Designing a minibinder against a Flavobacteriales porin

The surface this binder covered was a stretch of beta strands, rich in aliphatic and aromatic side chains and bordered by loops carrying several charged residues. It belonged to a porin family protein from Flavobacteriales. The binder had 69 residues and laid two helices across those strands. Every structure and outcome here was computed, and none came from an experiment.

Target sequence: MKKLLLLIFTIIASSQVKAQFVKEKSINVSVGLGLSAPTDEFDVIGSGFYLQGEYVVDLKSWIDIRPYAGLILTKAEENKDQQGQANYRSTSNAFLIGGKARIKAPIPWISPYIETGIGASIGSFETVTPYTNIDKSGLILHIPFSLGLELGPKHNFDIAFTYYFHPSAKQFAGAAAFGISFPL

Starting binder sequence: DIEEKIYRLMIEIYAELLEPIKEAIEKLKKKKKKKKKKNGKKDDKEELKILIVYIFKAQEKLRKKLLAA

The predicted pose of the binder on its target:
């Protein structure tokens, strides 16, 4: 609460510097190792491919807004150590769409950031563990969250650990990803 | 001035990940010792994927803390 309120207060206070509202726009394209895992404690993983495009609107040196679209494709990792016929797995094959805000420390060459937002996934999700048995397809809500670093003198490269929390599928879908930004 | 406050906050956020990452690495070291008795040279790539998933779970705990604060 207090840290979130402080962050909110800081954002509100900065809005009083309207003359410094800078509208810079760019496109970011990211690729990565796609991963899916249950939200419960059972250790199963799907892996595969991640791709994302973002439309980036810089508001301040420390905050931007990022409408996005992406794709995550994972397959269950084979597990030959299963007893019986239980086939525990976590898979996500979905189109991702939504919006994020990125808050970053505007440090030359290396700018750490966090992102969060809200969006929806369209596709199929499997989460099968001793505690969960979900096979769901269609449109479901997700909450994105990322921790990453913007790199370089123009901050046009980035690396991130990003995930999309899917409450209705009890699954994380995400990636270790590398991105490149192009100014418009 | 606001940028300095964000810098300090970002350091604090990233520092919160150090302990969960250390725990995840130790957990993987224990699994590696057990598999060395069994078999498994191919497990190094799977260990990295598992580590990344543990990092996602640590990030989610942090996100929940930030929302609660």
């Amino acid at each position: 609460m207090k840290k979130l309120l402080l962050l909110i207060f800081t954002i509100i206070a900065s809005s009083q510097v309207k003359a410094q509202f800078v509208k810079e726009k760019s496109i970011n394209v990211s690729v990565g190792l796609g991963l899916s895992a249950p939200t419960d404690e059972f250790d199963v993983i799907g892996s595969g491919f991640y791709l994302q495009g973002e439309y980036v609107v810089d508001l301040k040196s420390w905050i931007d807004i990022r409408p996005y679209a992406g794709l995550i494709l994972t397959k269950a990792e084979e597990n030959k150590d299963q007893q019986g016929q239980a086939n525990y797995r976590s898979t996500s094959n979905a189109f991702l769409i939504g919006g994020k805000a990125r808050i970053k420390a505007p440090i030359p060459w290396i700018s750490p950031y966090i992102e969060t937002g809200i969006g929806a996934s369209i596709g199929s999700f499997e989460t099968v563990t001793p505690y969960t048995n979900i096979d769901k397809s269609g449109l479901i809500l997700h909450i994105p969250f990322s921790l990453g670093l913007e790199l370089g003198p123009k901050h046009n490269f980035d690396i991130a650990f990003t995930y999309y929390f899917h409450p209705s599928a009890k699954q994380f879908a995400g990636a270790a990803a590398f991105g490149i930004s192009f100014p418009l | 001035d606001i940028e300095e406050k964000i810098y300090r906050l970002m350091i604090e956020i990233y520092a919160e990940l150090l302990e969960p990452i250390k725990e995840a690495i130790e957990k993987l070291k224990k699994k590696k010792k057990k598999k060395k008795k069994k078999n498994g040279k191919k497990d190094d790539k799977e260990e990295l994927k598992i580590l990344i998933v543990y990092i996602f779970k640590a990030q989610e705990k942090l996100r929940k803390k930030l929302l609660a604060a």

At each step, a script made changes to the current lead, meaning the best design so far.

Step 1 changed Met10 to Val in the first helix, where methionine lay against the target's Ile103, Lys104, Ala105, Pro112 and Tyr113. Built into the current lead, the change loosened predicted binding and was dropped. Valine kept those contacts except Tyr113, and binder Glu3 left target Pro106 for Trp62. Methionine's longer reach probably suited this broad patch.

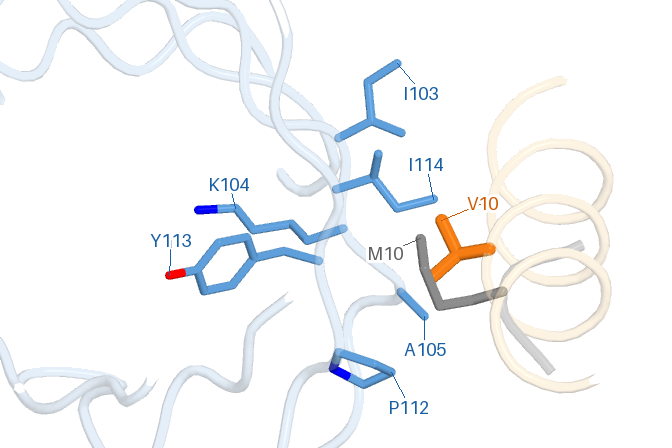
Met10 to Val, with the old side chain gray, the new one orange and target residues, including Ile103, Pro112 and Tyr113, blue. Throughout, dashed lines are the polar contacts of just the one model drawn; only those that persist from model to model count as bonds in the text.

Step 2 changed Leu66 to Ser in the second helix, where leucine only grazed target Leu4. Predicted binding with serine worsened, so leucine stayed. Serine made no lasting target contact. The interface offered little explanation, though serine's weaker tendency to form helices may have mattered.

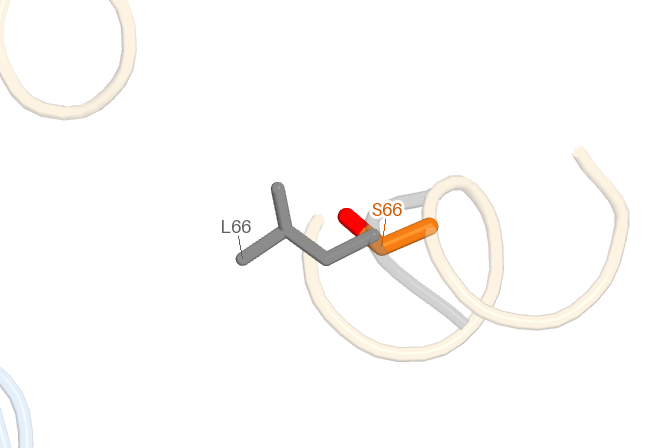
Leu66 to Ser, with no target residue near enough to draw.

Step 3 changed Lys49 to Glu and Ile52 to Arg. Lysine lay along target Leu33 and Leu35, hydrogen bonded to Ser47 and formed a salt bridge with Glu77, while isoleucine touched target Leu35, Phe161 and Ala176. Introducing the pair sharply lowered predicted affinity, and both were discarded. The binder could no longer be placed reliably. Repulsion from Glu77 or a charge among hydrophobic residues could have been responsible.

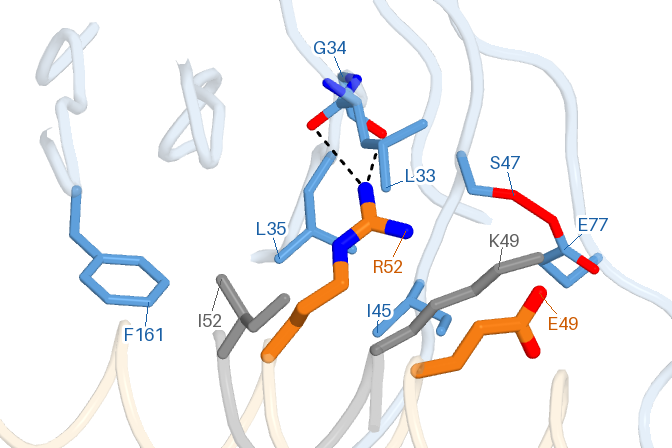
Lys49 to Glu and Ile52 to Arg, near target Leu35, Ser47, Glu77 and Phe161.

Step 4 changed Leu9 to Phe and Tyr14 to Phe. Leucine brushed target Leu7, while tyrosine touched target Pro112 and Leu147 and hydrogen bonded to the backbone of Tyr113 and Gly148. Added to the current lead, the pair roughly preserved modelled binding and was not adopted. Phe9 skimmed target Ile114, and Phe14 kept the ring contacts without the hydrogen bonds, suggesting that the hydroxyl was dispensable in this combination.

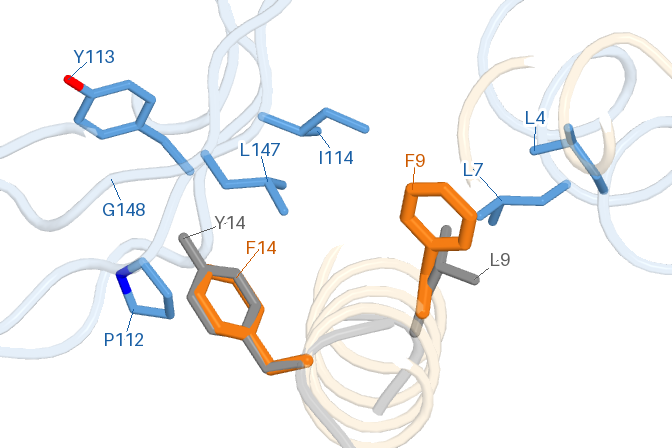
Leu9 to Phe and Tyr14 to Phe, near target Leu7, Pro112, Ile114 and Leu147.

Step 5 changed Ile55 to Lys, at a position resting on target Phe161. Computed binding with lysine worsened greatly, and isoleucine stayed. Lysine still reached Phe161, but other contacts disappeared, including binder Tyr14 with target Leu147 and binder Val53 with target Leu35. A charge was probably costly on this nonpolar surface.

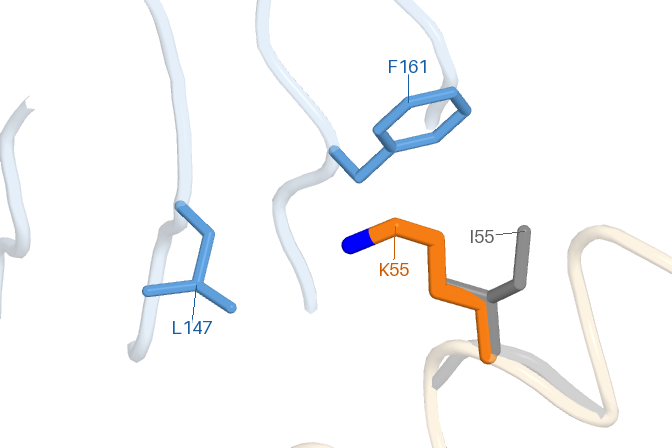
Ile55 to Lys, beside target Leu147 and Phe161.

Step 6 changed Gln59 to Trp. Glutamine touched target Phe145, Leu147 and Tyr163 and hydrogen bonded to the backbone of Phe161. Introducing tryptophan lowered predicted affinity, and it was set aside. The ring packed against all these residues but lost the hydrogen bond, while the binder's Ile2 and Glu3 lost contacts with target loops. Its bulk may have shifted how the helices sat.

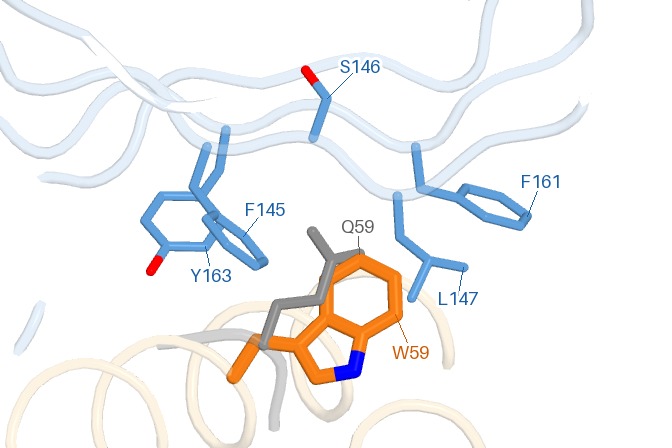
Gln59 to Trp, among target Phe145, Leu147, Phe161 and Tyr163.

Step 7 changed Leu67 to Met, where leucine had no consistent target partner. Placed in the current lead, methionine left predicted binding about the same and was not kept. It only brushed target Thr116, as might be expected of a peripheral position.

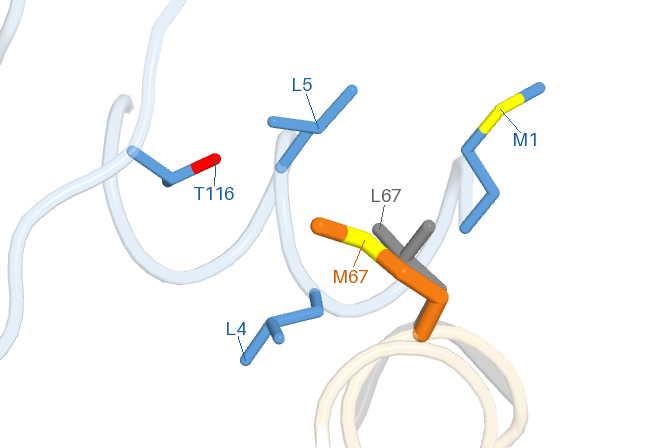
Leu67 to Met, near target Met1, Leu4, Leu5 and Thr116.

Step 8 changed Met10 to Ser and Arg63 to His. Methionine covered the target patch around Ile103 and Pro112, and arginine leaned on target Phe145. Predicted binding with the pair became far worse, and neither was retained. No dependable bound arrangement emerged. Small, polar serine plausibly left the patch uncovered, but its effect could not be separated from histidine's.

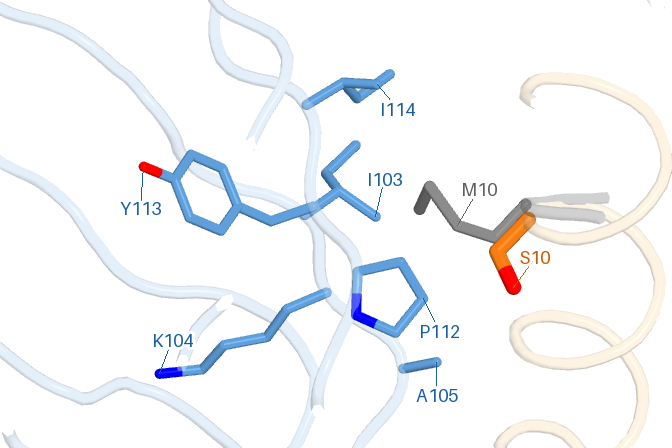
Met10 to Ser, facing target Ile103, Ala105, Pro112 and Tyr113.

Step 9 changed Ile2 to His, where isoleucine touched target Trp62. Introducing histidine kept expected affinity about level, and the current lead stood. Histidine found no stable partner, and binder Glu3 lost touch with target Pro106, so packing at this tip of the helix seemed to matter little.

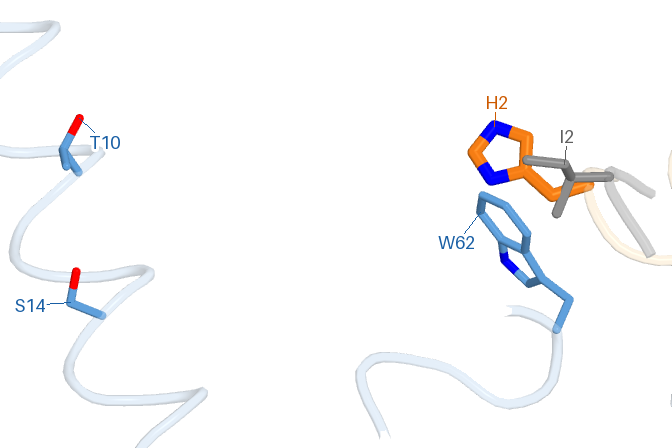
Ile2 to His, near target Thr10, Ser14 and Trp62.

Step 10 changed Phe56 to Tyr. The ring sat among target Leu35, Phe161, Thr162, Tyr163, Gly174 and Ala175. Engineered into the current lead, tyrosine greatly loosened predicted binding and was rejected. It kept those contacts and added hydrogen bonds to the target backbone at Thr162, Ala175 and Ala176, so the contacts alone did not explain the loss. Burying a hydroxyl may have cost more than those bonds returned.

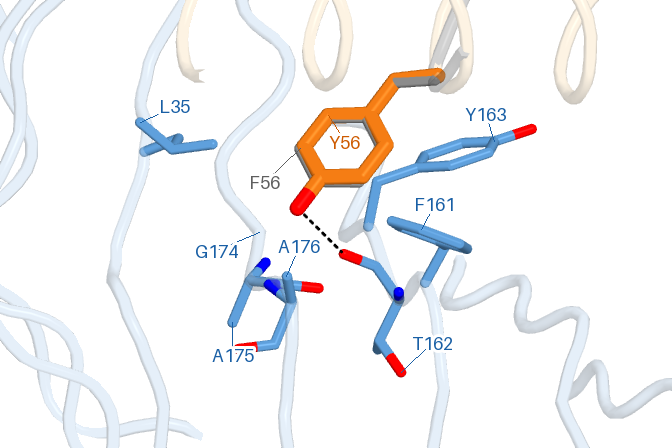
Phe56 to Tyr, among target Leu35, Phe161, Thr162, Ala175 and Ala176.

Step 11 changed Ile52 to Val, where isoleucine met target Leu35, Phe161 and Ala176. Modelled binding with valine held, and the current lead was unchanged. Valine reached the same residues, so a hydrophobic side chain one carbon smaller apparently sufficed.

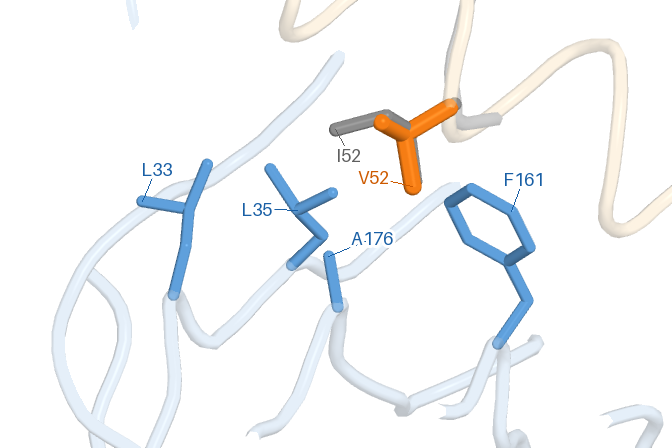
Ile52 to Val, beside target Leu33, Leu35, Phe161 and Ala176.

Step 12 changed Lys57 to Tyr. Lysine touched target Phe172 and hydrogen bonded to the backbone of Pro38 and Asp40. Introducing tyrosine raised predicted affinity, and this design became the current lead. Tyrosine kept the Pro38 bond and Phe172 contact, gave up Asp40 and settled against target Glu41. Elsewhere, binder Gln59 gained packing with target Phe161, while binder Tyr54 let go of target Asp43. A broad ring that could still hydrogen bond probably suited this junction of strand and loop.

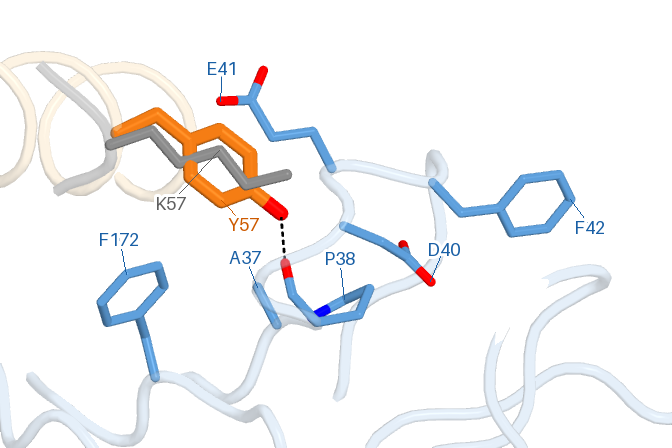
Lys57 to Tyr, near target Pro38, Asp40, Glu41 and Phe172.

Step 13 changed Arg63 to Leu, where arginine lay against target Phe145. Built into the current lead, leucine severely weakened computed binding and was dropped. It touched target Phe145 and Tyr163, but binder Glu60 lost its backbone hydrogen bond to Tyr163 and its contact with target Phe172, and binder Ile55 left target Phe161. The local gain seemed to unsettle the neighbouring turns of the helix.

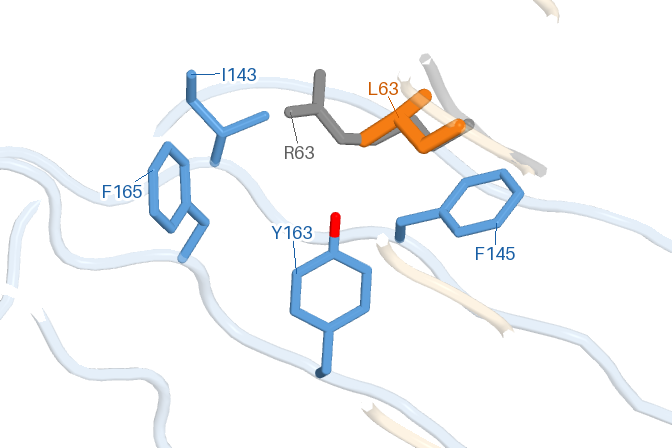
Arg63 to Leu, near target Ile143, Phe145, Tyr163 and Phe165.

Step 14 changed Ile52 to Val again, now alongside Tyr57, with isoleucine still touching target Leu35, Phe161 and Ala176. Predicted binding with valine held, and isoleucine remained. The contacts were the same, again suggesting tolerance for a small trim.

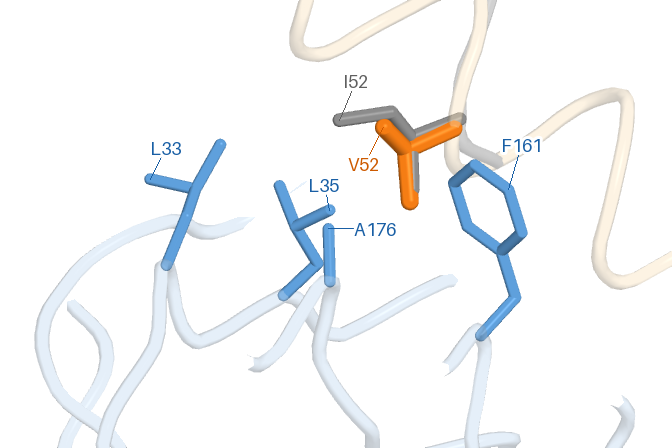
Ile52 to Val, with target Leu33, Leu35, Phe161 and Ala176.

Step 15 changed Tyr57 to Ile. Tyrosine touched target Glu41 and Phe172 and hydrogen bonded to the backbone of Pro38. Introducing isoleucine lowered expected affinity, so tyrosine stayed. Only the Glu41 contact survived. Lysine and tyrosine had both reached Pro38 and Phe172, which suggested that length and a hydrogen bond donor mattered here.

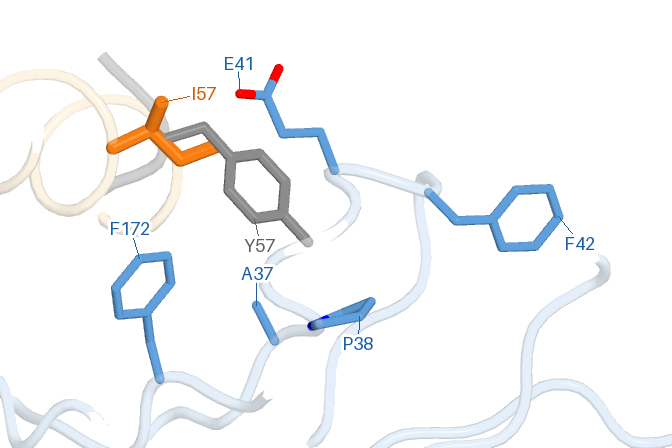
Tyr57 to Ile, near target Pro38, Glu41 and Phe172.

Step 16 changed Lys49 to Arg and Leu62 to Tyr. Lysine engaged target Leu33, Leu35, Ser47 and Glu77, while leucine grazed target Leu147. Put into the current lead, the pair loosened predicted binding and was discarded. Arginine kept Leu35 and the Ser47 hydrogen bond but lost Leu33 and the salt bridge. Tyrosine skimmed target Phe145, and binder Tyr14 left Leu147. Either change could have caused the decline.

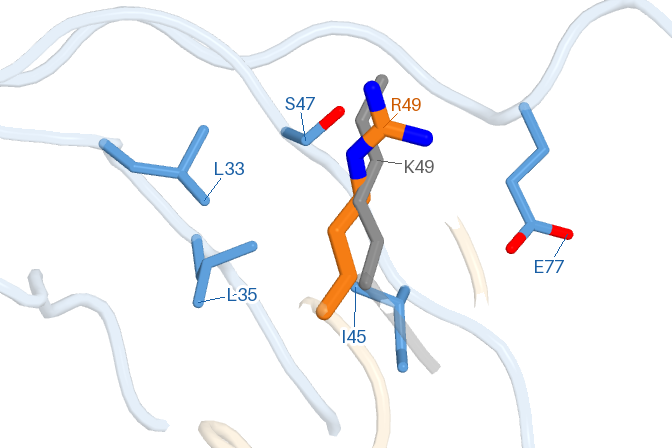
Lys49 to Arg, near target Leu33, Leu35, Ser47 and Glu77.

Step 17 changed Ile6 to Tyr together with Lys49 to Arg. Isoleucine touched target Trp62 and Ile103, and lysine had the same partners as before. Computed binding with this pair worsened greatly, and neither was kept. Tyrosine retained isoleucine's contacts, while arginine again missed target Leu33 and Glu77. That repeated loss made arginine a suspect, though it was never tried alone and tyrosine's bulk may have contributed.

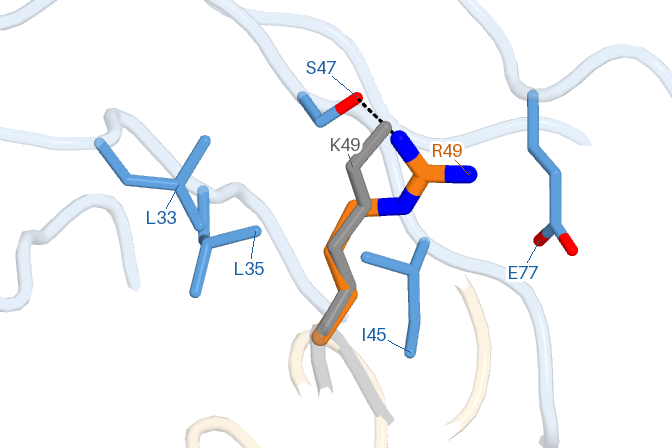
Lys49 to Arg, with target Leu33, Leu35, Ile45, Ser47 and Glu77.

Step 18 changed Ile13 to Val and Pro20 to Glu. Isoleucine rested on target Ile114, and proline had no regular target contact. Introducing both raised predicted affinity, making this the current lead. Valine touched target Ile114 and Leu147, and binder Leu9 gained Ile114, while glutamate found no lasting partner. Binder Glu3 and Phe56 lost target Pro106 and Thr162, respectively. Better packing or the removal of a helix-disrupting proline might have explained the gain.

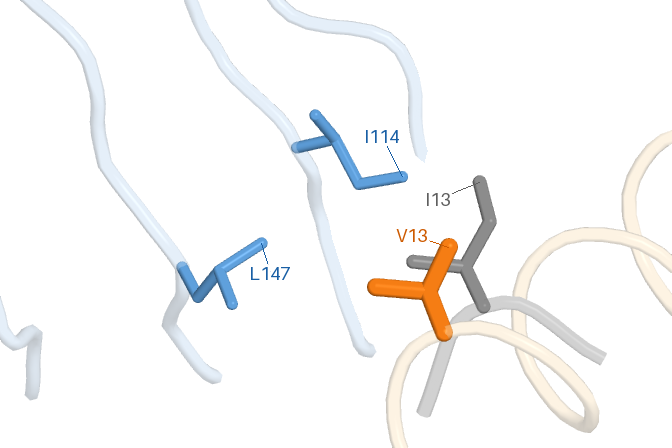
Ile13 to Val, beside target Ile114 and Leu147.

The best design overall carried Ile13 to Val, Pro20 to Glu and Lys57 to Tyr. It was predicted to bind far better than the start, with a confidently modelled interface.

Final binder sequence: DIEEKIYRLMIEVYAELLEEIKEAIEKLKKKKKKKKKKNGKKDDKEELKILIVYIFYAQEKLRKKLLAA

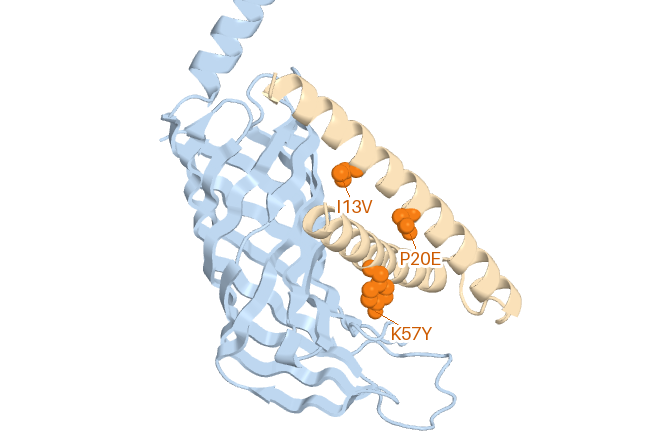
The final complex, with the target pale blue, the binder pale orange and side chains that differ from the start as orange spheres.

The predictions favored a hydrophobic binder face with well-placed polar groups. On the first helix, that meant a long nonpolar Met10 over target Ile103 and Pro112, with an aromatic ring at binder position 14. Val13 and Glu20 were favored as a pair. On the second helix, it meant isoleucine or valine at 52, a nonpolar Ile55 and phenylalanine at 56, all gathered around target Phe161.

Around that core, the predictions favored Lys49 reaching target Ser47 and Glu77, Tyr57 spanning target Pro38 and Phe172, Gln59 hydrogen bonding to the target backbone, and Arg63 against target Phe145. They disfavored a charge at binder position 55, a hydroxyl on the ring at 56, tryptophan at 59, serine at 66, and the shorter side chains tried at 10, 57 and 63. Every design that replaced Lys49 also fared worse, though always with a second change present. Extra contacts alone were a poor guide to predicted affinity.